# Nanobody variants against a Chitinophagaceae lipocalin family protein

The target is a lipocalin family protein from Chitinophagaceae.

Target sequence: MKKMILSMVAFAALVYSCSKDDDKDSTNELIVGKWSMESQYRNVVTNNVGKRDTTKFPAGIQTWEFTSNGKAYIYVMTAGGAARDTGDYSISGSNVIIKQKALADTFKLVTISSSSLQAYKKLISSSTKYTEYWFNYKKQ

Starting nanobody, numbered sequentially along the chain: QVQLVESGGGLVQPGGRLRLSCAASGFTLTSYLMQWYRQSPGTERELVAAIYPGSGSTDYGDSVKGRFTISRDNAKTTVYLEMNSLKPEDTATYYCSAFRRAMLYWGRGTQVTVSS

Folding the sequences together gives this model.
Amino acid sequence: MKKMILSMVAFAALVYSCSKDDDKDSTNELIVGKWSMESQYRNVVTNNVGKRDTTKFPAGIQTWEFTSNGKAYIYVMTAGGAARDTGDYSISGSNVIIKQKALADTFKLVTISSSSLQAYKKLISSSTKYTEYWFNYKKQ
Amino acid sequence: QVQLVESGGGLVQPGGRLRLSCAASGFTLTSYLMQWYRQSPGTERELVAAIYPGSGSTDYGDSVKGRFTISRDNAKTTVYLEMNSLKPEDTATYYCSAFRRAMLYWGRGTQVTVSS
Repeated sequence: MKKMILSMVAFAALVYSCSKDDDKDSTNELIVGKWSMESQYRNVVTNNVGKRDTTKFPAGIQTWEFTSNGKAYIYVMTAGGAARDTGDYSISGSNVIIKQKALADTFKLVTISSSSLQAYKKLISSSTKYTEYWFNYKKQ
Repeated sequence: QVQLVESGGGLVQPGGRLRLSCAASGFTLTSYLMQWYRQSPGTERELVAAIYPGSGSTDYGDSVKGRFTISRDNAKTTVYLEMNSLKPEDTATYYCSAFRRAMLYWGRGTQVTVSS
């Protein structure tokens, strides 16, 4: 697998060489910076029937910031100004894991480029009901 | 699973009152920043009220301060917006949101129309 076809950037970033730890243009490098949430796709599945919606968010409503030294900052706009959460993050394959104390949230990075990021999370409610989220971010 | 369902919207006359409810499931309210937003046709979405995790301190947008009150009932996992002295400018779709850690959740909204 080699190559460098521009049209396959999203998949090419996930698979590379004989060693999985040598991709320096990888997710670890691309994710560093500030990412502004633009929109969210949601699919609520009940008994294999999905109901989908899309929400577009005001500019600045929520921001992910990932630093080169493994810190995560999450900003949200509030009626009184702004709020911030802090934590650590790590990358494992195509996942970003955001950890605060003993609790962690894992997001699958469906796509990531120098300018945009789509994260996915599935939340299971029961044997017949789950919700899927796609969070769409743009780099600041 | 985090789920937010807004209710209590409707048609009301100027000077009237309404109470909106945001039924939340799948989490503990005191762990989340809970907010109300609103959007009118042709306007930008506006932050209306916030109730903060833990202490439950509150903040309000300037346009509603003194008229609206956000509160929560942790046993019922419900957030409320008490709206008094309603004006035609308060006509909007009102959305509940929940924020904690890396997650921002958003409801589908409930319509409030203030008209004579």

All structures and binding effects here are computed, and none is measured.

## Q35N

Once Q35N is made, the predicted interaction with the target is severely undermined. In CDR1, Gln35 hydrogen-bonds to the backbone of target Met77 and Ala79 and rests against Thr78. Asparagine keeps the amide but is one carbon shorter, so it may not reach that backbone. The variant cannot be placed reliably on the target, leaving this unconfirmed.

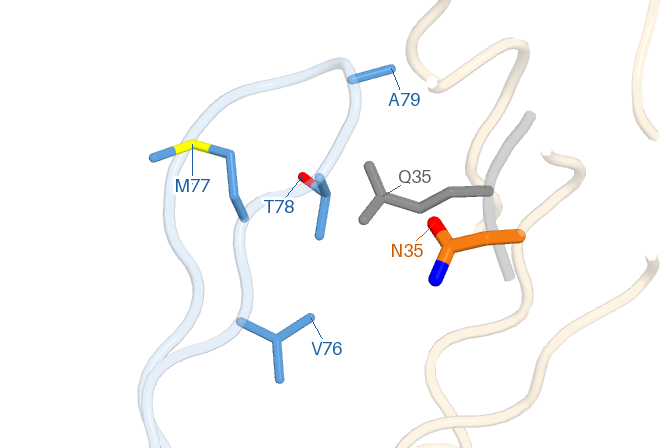
Q35N beside target Met77, Thr78 and Ala79, with the old side chain gray, the new one orange and target residues blue. Each close-up shows one of several predicted models, with close polar atoms joined by dashes; the discussion ignores those that don't recur across predictions.

## R101G

Within the binder, R101G increases predicted affinity. Arg101 in CDR3 forms a salt bridge with target Asp105, contacts Gln100 and Leu103, and bonds through its backbone to Asp85. Glycine only grazes these residues, but binder Ala102 gains a backbone hydrogen bond to target Asp105. A small, flexible residue may let the loop settle better. R101G enters the working design.

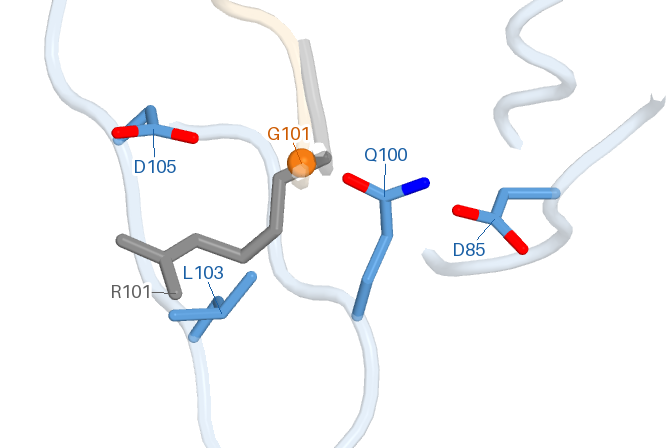
R101G with target Asp85, Gln100, Leu103 and Asp105.

## L104S

The model returns essentially unaltered binding for L104S. Leu104 in CDR3 leans on target Phe57, whereas serine makes only glancing contacts. Other contacts come and go, with binder Trp106 trading target Gln40 for Ile61, and these shifts may balance out. The working design keeps leucine.

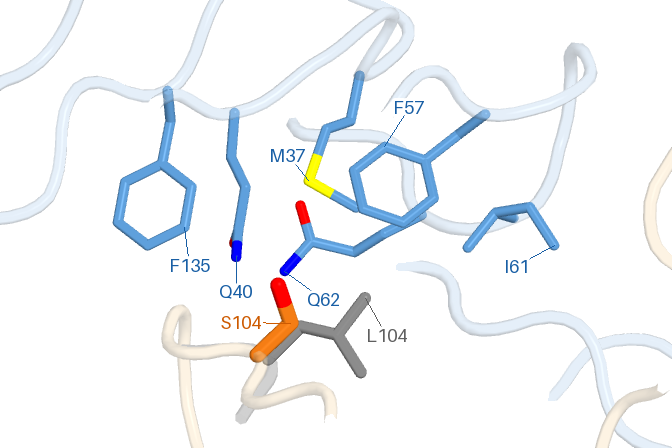
L104S with target Gln40, Phe57, Ile61 and Gln62.

## R100L + G101A

Compared with the working design, the binder carrying R100L + G101A shows a large loss of predicted affinity. Beforehand, binder Arg100 lies against target Leu103 and Gly101 skims the surface; afterward, no dependable binding arrangement emerges. Losing the arginine or crowding the loop with a methyl group could be responsible, but the pair does not separate them.

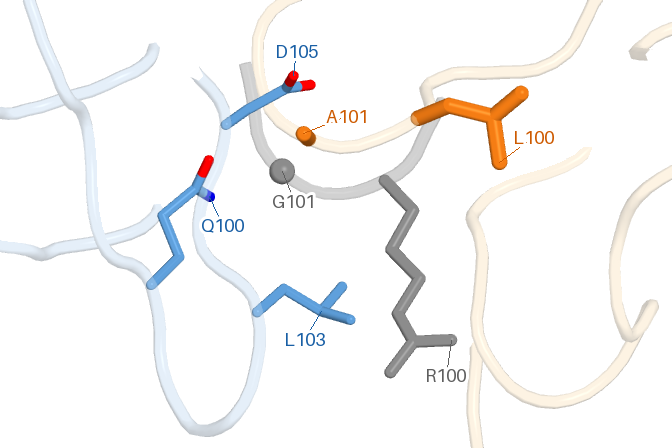
R100L + G101A with target Gln100, Leu103 and Asp105.

## Y105G

In the Y105G variant, modelled binding is far weaker than in the working design. The CDR3 ring of Tyr105 covers target Leu123, while glycine merely brushes Tyr133. Binder Ala102 also loses backbone hydrogen bonds to target Gln62 and Gln100. New polar contacts from binder Arg100 and Gly101 do not compensate, suggesting that tyrosine helps position the loop.

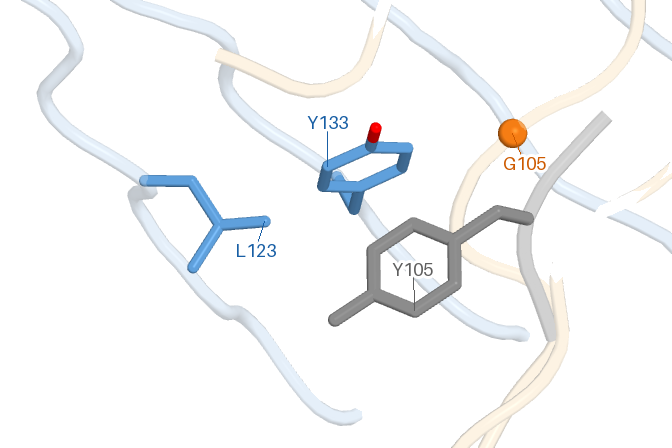
Y105G with target Leu123 and Tyr133.

## A50W

Once A50W is introduced, the predicted interaction weakens sharply. Ala50 in CDR2 sits just within reach of target Thr78 and Ala79. With tryptophan, the model finds no trustworthy fit, plausibly because the large indole has no room there.

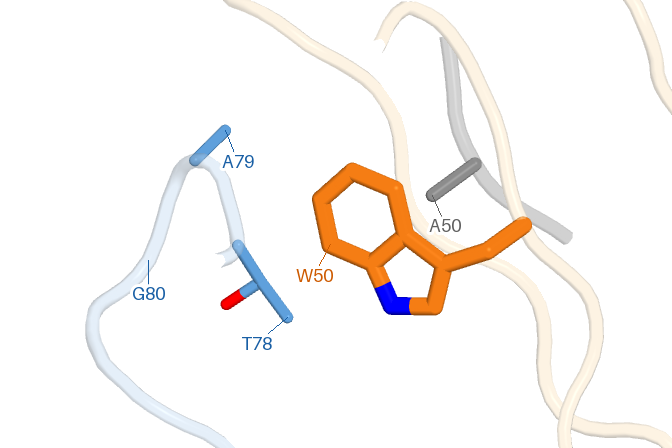
A50W with target Thr78, Ala79 and Gly80.

## Y52L

With Y52L in place, the computed interaction is badly undermined. Tyr52 in CDR2 both presses against target Thr78 and hydrogen-bonds to it. Leucine, lacking the ring and hydroxyl, holds no stable contact, and binder Gln35 loses its hold on target Thr78 and Ala79. The two binder residues appear to secure this segment together.

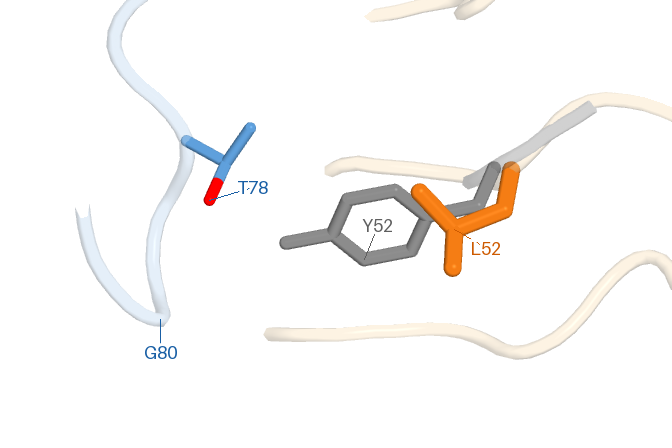
Y52L with target Thr78 and Gly80.

## F99W

The F99W change increases the binder's predicted affinity. Phe99 in CDR3 sits on target Ile74 and Val76. Tryptophan keeps these hydrophobic contacts and extends to target Ala83, Arg84 and Asp85, so broader coverage of the strands probably explains the gain. F99W joins R101G in the working design.

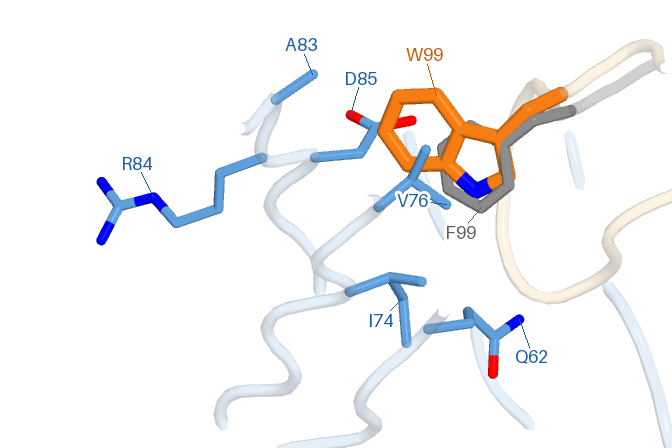
F99W with target Ile74, Val76, Ala83, Arg84 and Asp85.

## M103F

For M103F, the model gives greatly impaired binding. Met103 in CDR3 nestles among target Phe107, Lys121, Leu123, Tyr133 and Phe135. Phenylalanine loses Leu123, and binder Trp99 loses target Ala83. Although both side chains are hydrophobic, flexible methionine may follow this surface better than a rigid ring.

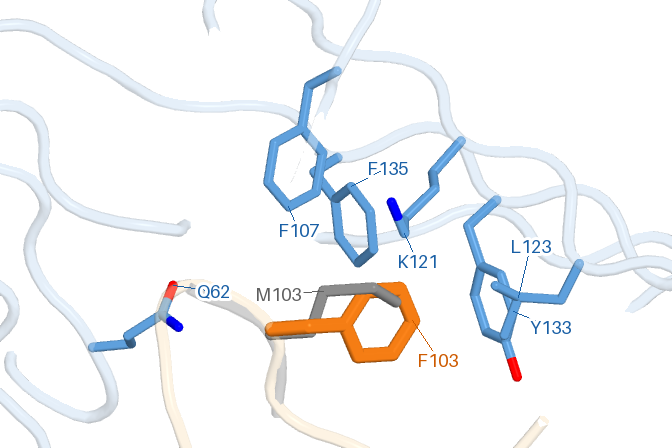
M103F with target Phe107, Lys121, Leu123, Tyr133 and Phe135.

## R100W

Relative to the working design, R100W brings a steep loss of predicted affinity. Binder Arg100 contacts target Leu103, but the tryptophan variant's placement is too uncertain to interpret. As with the earlier pair containing R100L, a hydrophobic replacement fares poorly, hinting that arginine's charge or flexibility matters.

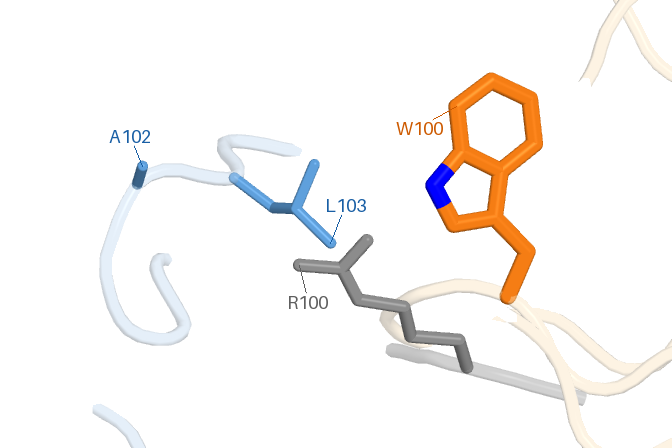
R100W with target Ala102 and Leu103.

## A102T

In the A102T variant, predicted binding is weaker than in the working design. Ala102 in CDR3 bonds through its backbone to target Gln62, Trp64 and Gln100, and fits against Ile98, Asp105 and Phe107. Threonine retains all this and adds a hydrogen bond to Asp105, so the contacts do not explain the decline. Its branched shape may strain the loop.

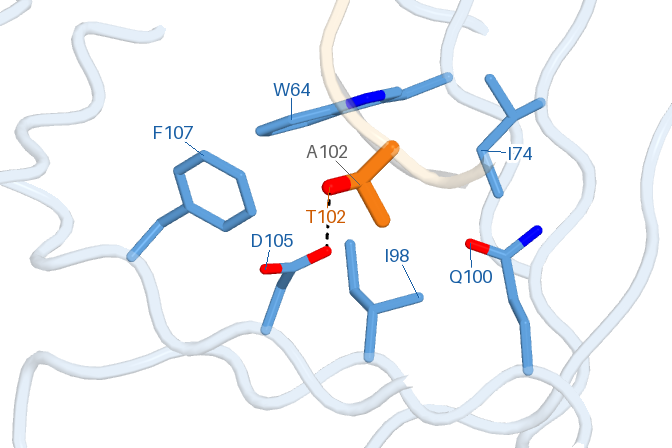
A102T with target Trp64, Ile98, Gln100, Asp105 and Phe107.

## D59N + A102N

Once D59N + A102N is introduced, the modelled interaction strengthens. In CDR2, Asp59 simply touches target Ala79 and Gly80, whereas Asn59 hydrogen-bonds to Thr78 and the Gly80 backbone. In CDR3, Asn102 replaces alanine's backbone bonds with side-chain bonds to target Trp64, Gln100 and Asp105.

An amide can both donate and accept hydrogen bonds, which may suit both sites, though neither change can be credited alone. Both enter the working design.

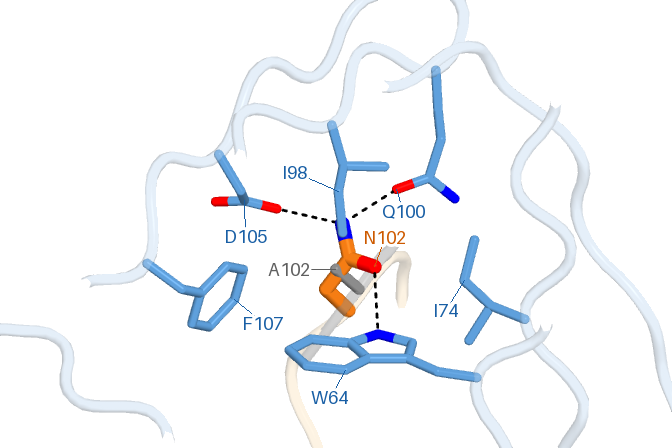
A102N with target Trp64, Ile98, Gln100, Asp105 and Phe107.

## A50V + M103F

Making A50V + M103F severely undermines the predicted interaction. Binder Val50 adds target Ala79 to alanine's contact with Thr78, and binder Phe103 adds target Lys121 and Leu123. However, binder Asn59 loses its hydrogen bonds to target Thr78 and Gly80, so the extra bulk may displace CDR2. M103F has already fared poorly alone, and valine's share is unknown.

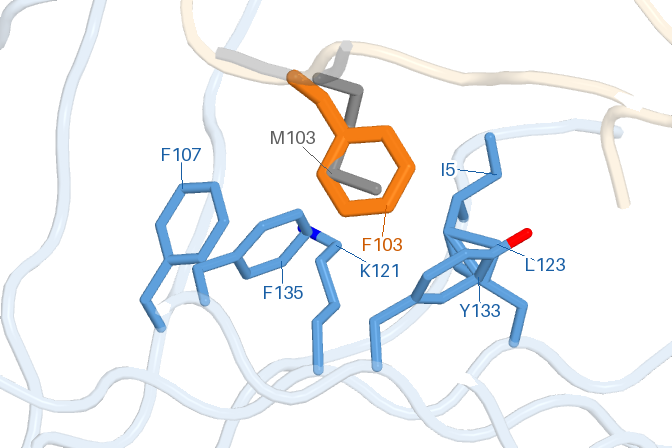
M103F with target Phe107, Lys121, Leu123, Tyr133 and Phe135.

## G101R + Y105Q

Together, G101R + Y105Q greatly decrease the binder's expected affinity. Arg101 restores the salt bridge to target Asp105, and binder Gln105 swaps tyrosine's ring contact with target Tyr133 for a hydrogen bond. Binder Ala50, Tyr52 and Asn59 each lose an interaction. Earlier variants favor glycine at 101 and tyrosine at 105, so either change could contribute.

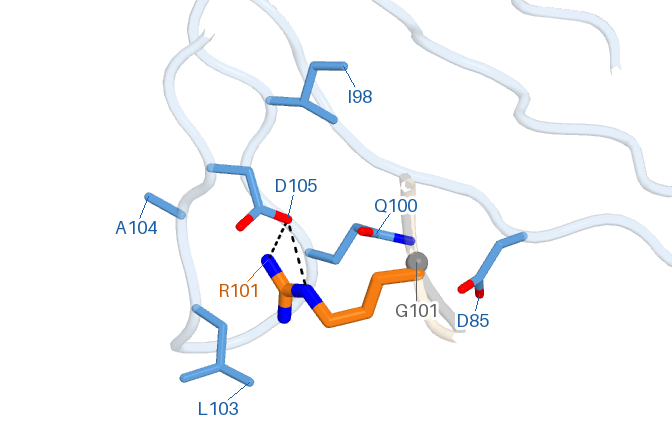
G101R with target Asp85, Gln100, Leu103 and Asp105.

## M103F with Asn59 and Asn102 present

The model's output for M103F alone on the current working design is heavily impaired binding. Phenylalanine gains target Lys121 and Leu123 but gives up Tyr133. Binder Asn102 loses its hydrogen bond to target Trp64, and binder Leu104 leaves target Phe57. The ring again seems to fit at the expense of other contacts, and methionine stays.

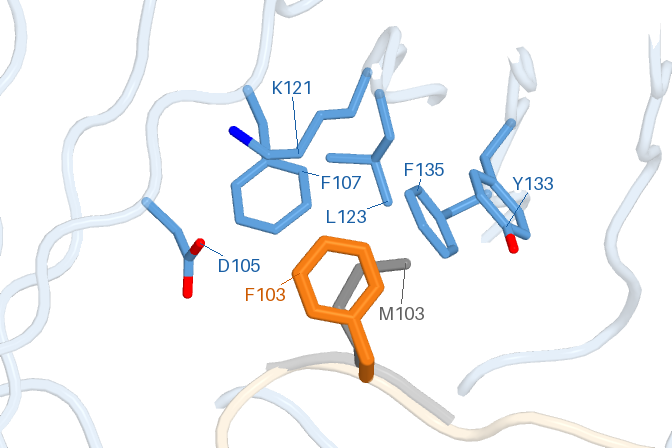
M103F with target Asp105, Phe107, Lys121, Leu123, Tyr133 and Phe135.

## R101G + F99W + D59N + A102N

The best design carries these four changes and is predicted to bind far better than the starting nanobody, with a confidently modelled interface.

Final sequence: QVQLVESGGGLVQPGGRLRLSCAASGFTLTSYLMQWYRQSPGTERELVAAIYPGSGSTNYGDSVKGRFTISRDNAKTTVYLEMNSLKPEDTATYYCSAWRGNMLYWGRGTQVTVSS

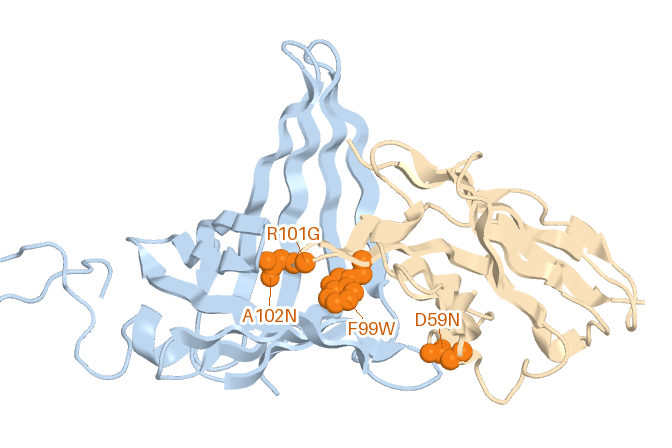
The whole final complex, with the target pale blue, the binder pale orange and side chains that differ from the start as orange spheres.

In CDR3, the predictions favor a broad aromatic at 99 over target Ile74 and Val76, arginine at 100 and glycine at 101. They also favor flexible methionine at 103 against target Phe107, Tyr133 and Phe135, and tyrosine at 105. Position 104 tolerates serine.

Around target Thr78, they favor the reach of binder Gln35, small Ala50 and hydrogen-bonding Tyr52. Binder Asn59 bonds here too, and is favored as a pair with Asn102, which engages target Trp64, Gln100 and Asp105. Framework Tyr37, Arg45, Leu47 and Trp106 cover the region around target Phe57 and Pro58, though no variant tests them.

The predictions argue against shortening Gln35, placing tryptophan at 50 or 100, removing the rings at 52 or 105, and using threonine at 102 or phenylalanine at 103. An added contact or salt bridge is no guarantee of better predicted binding: a side chain also has to suit the interface around it.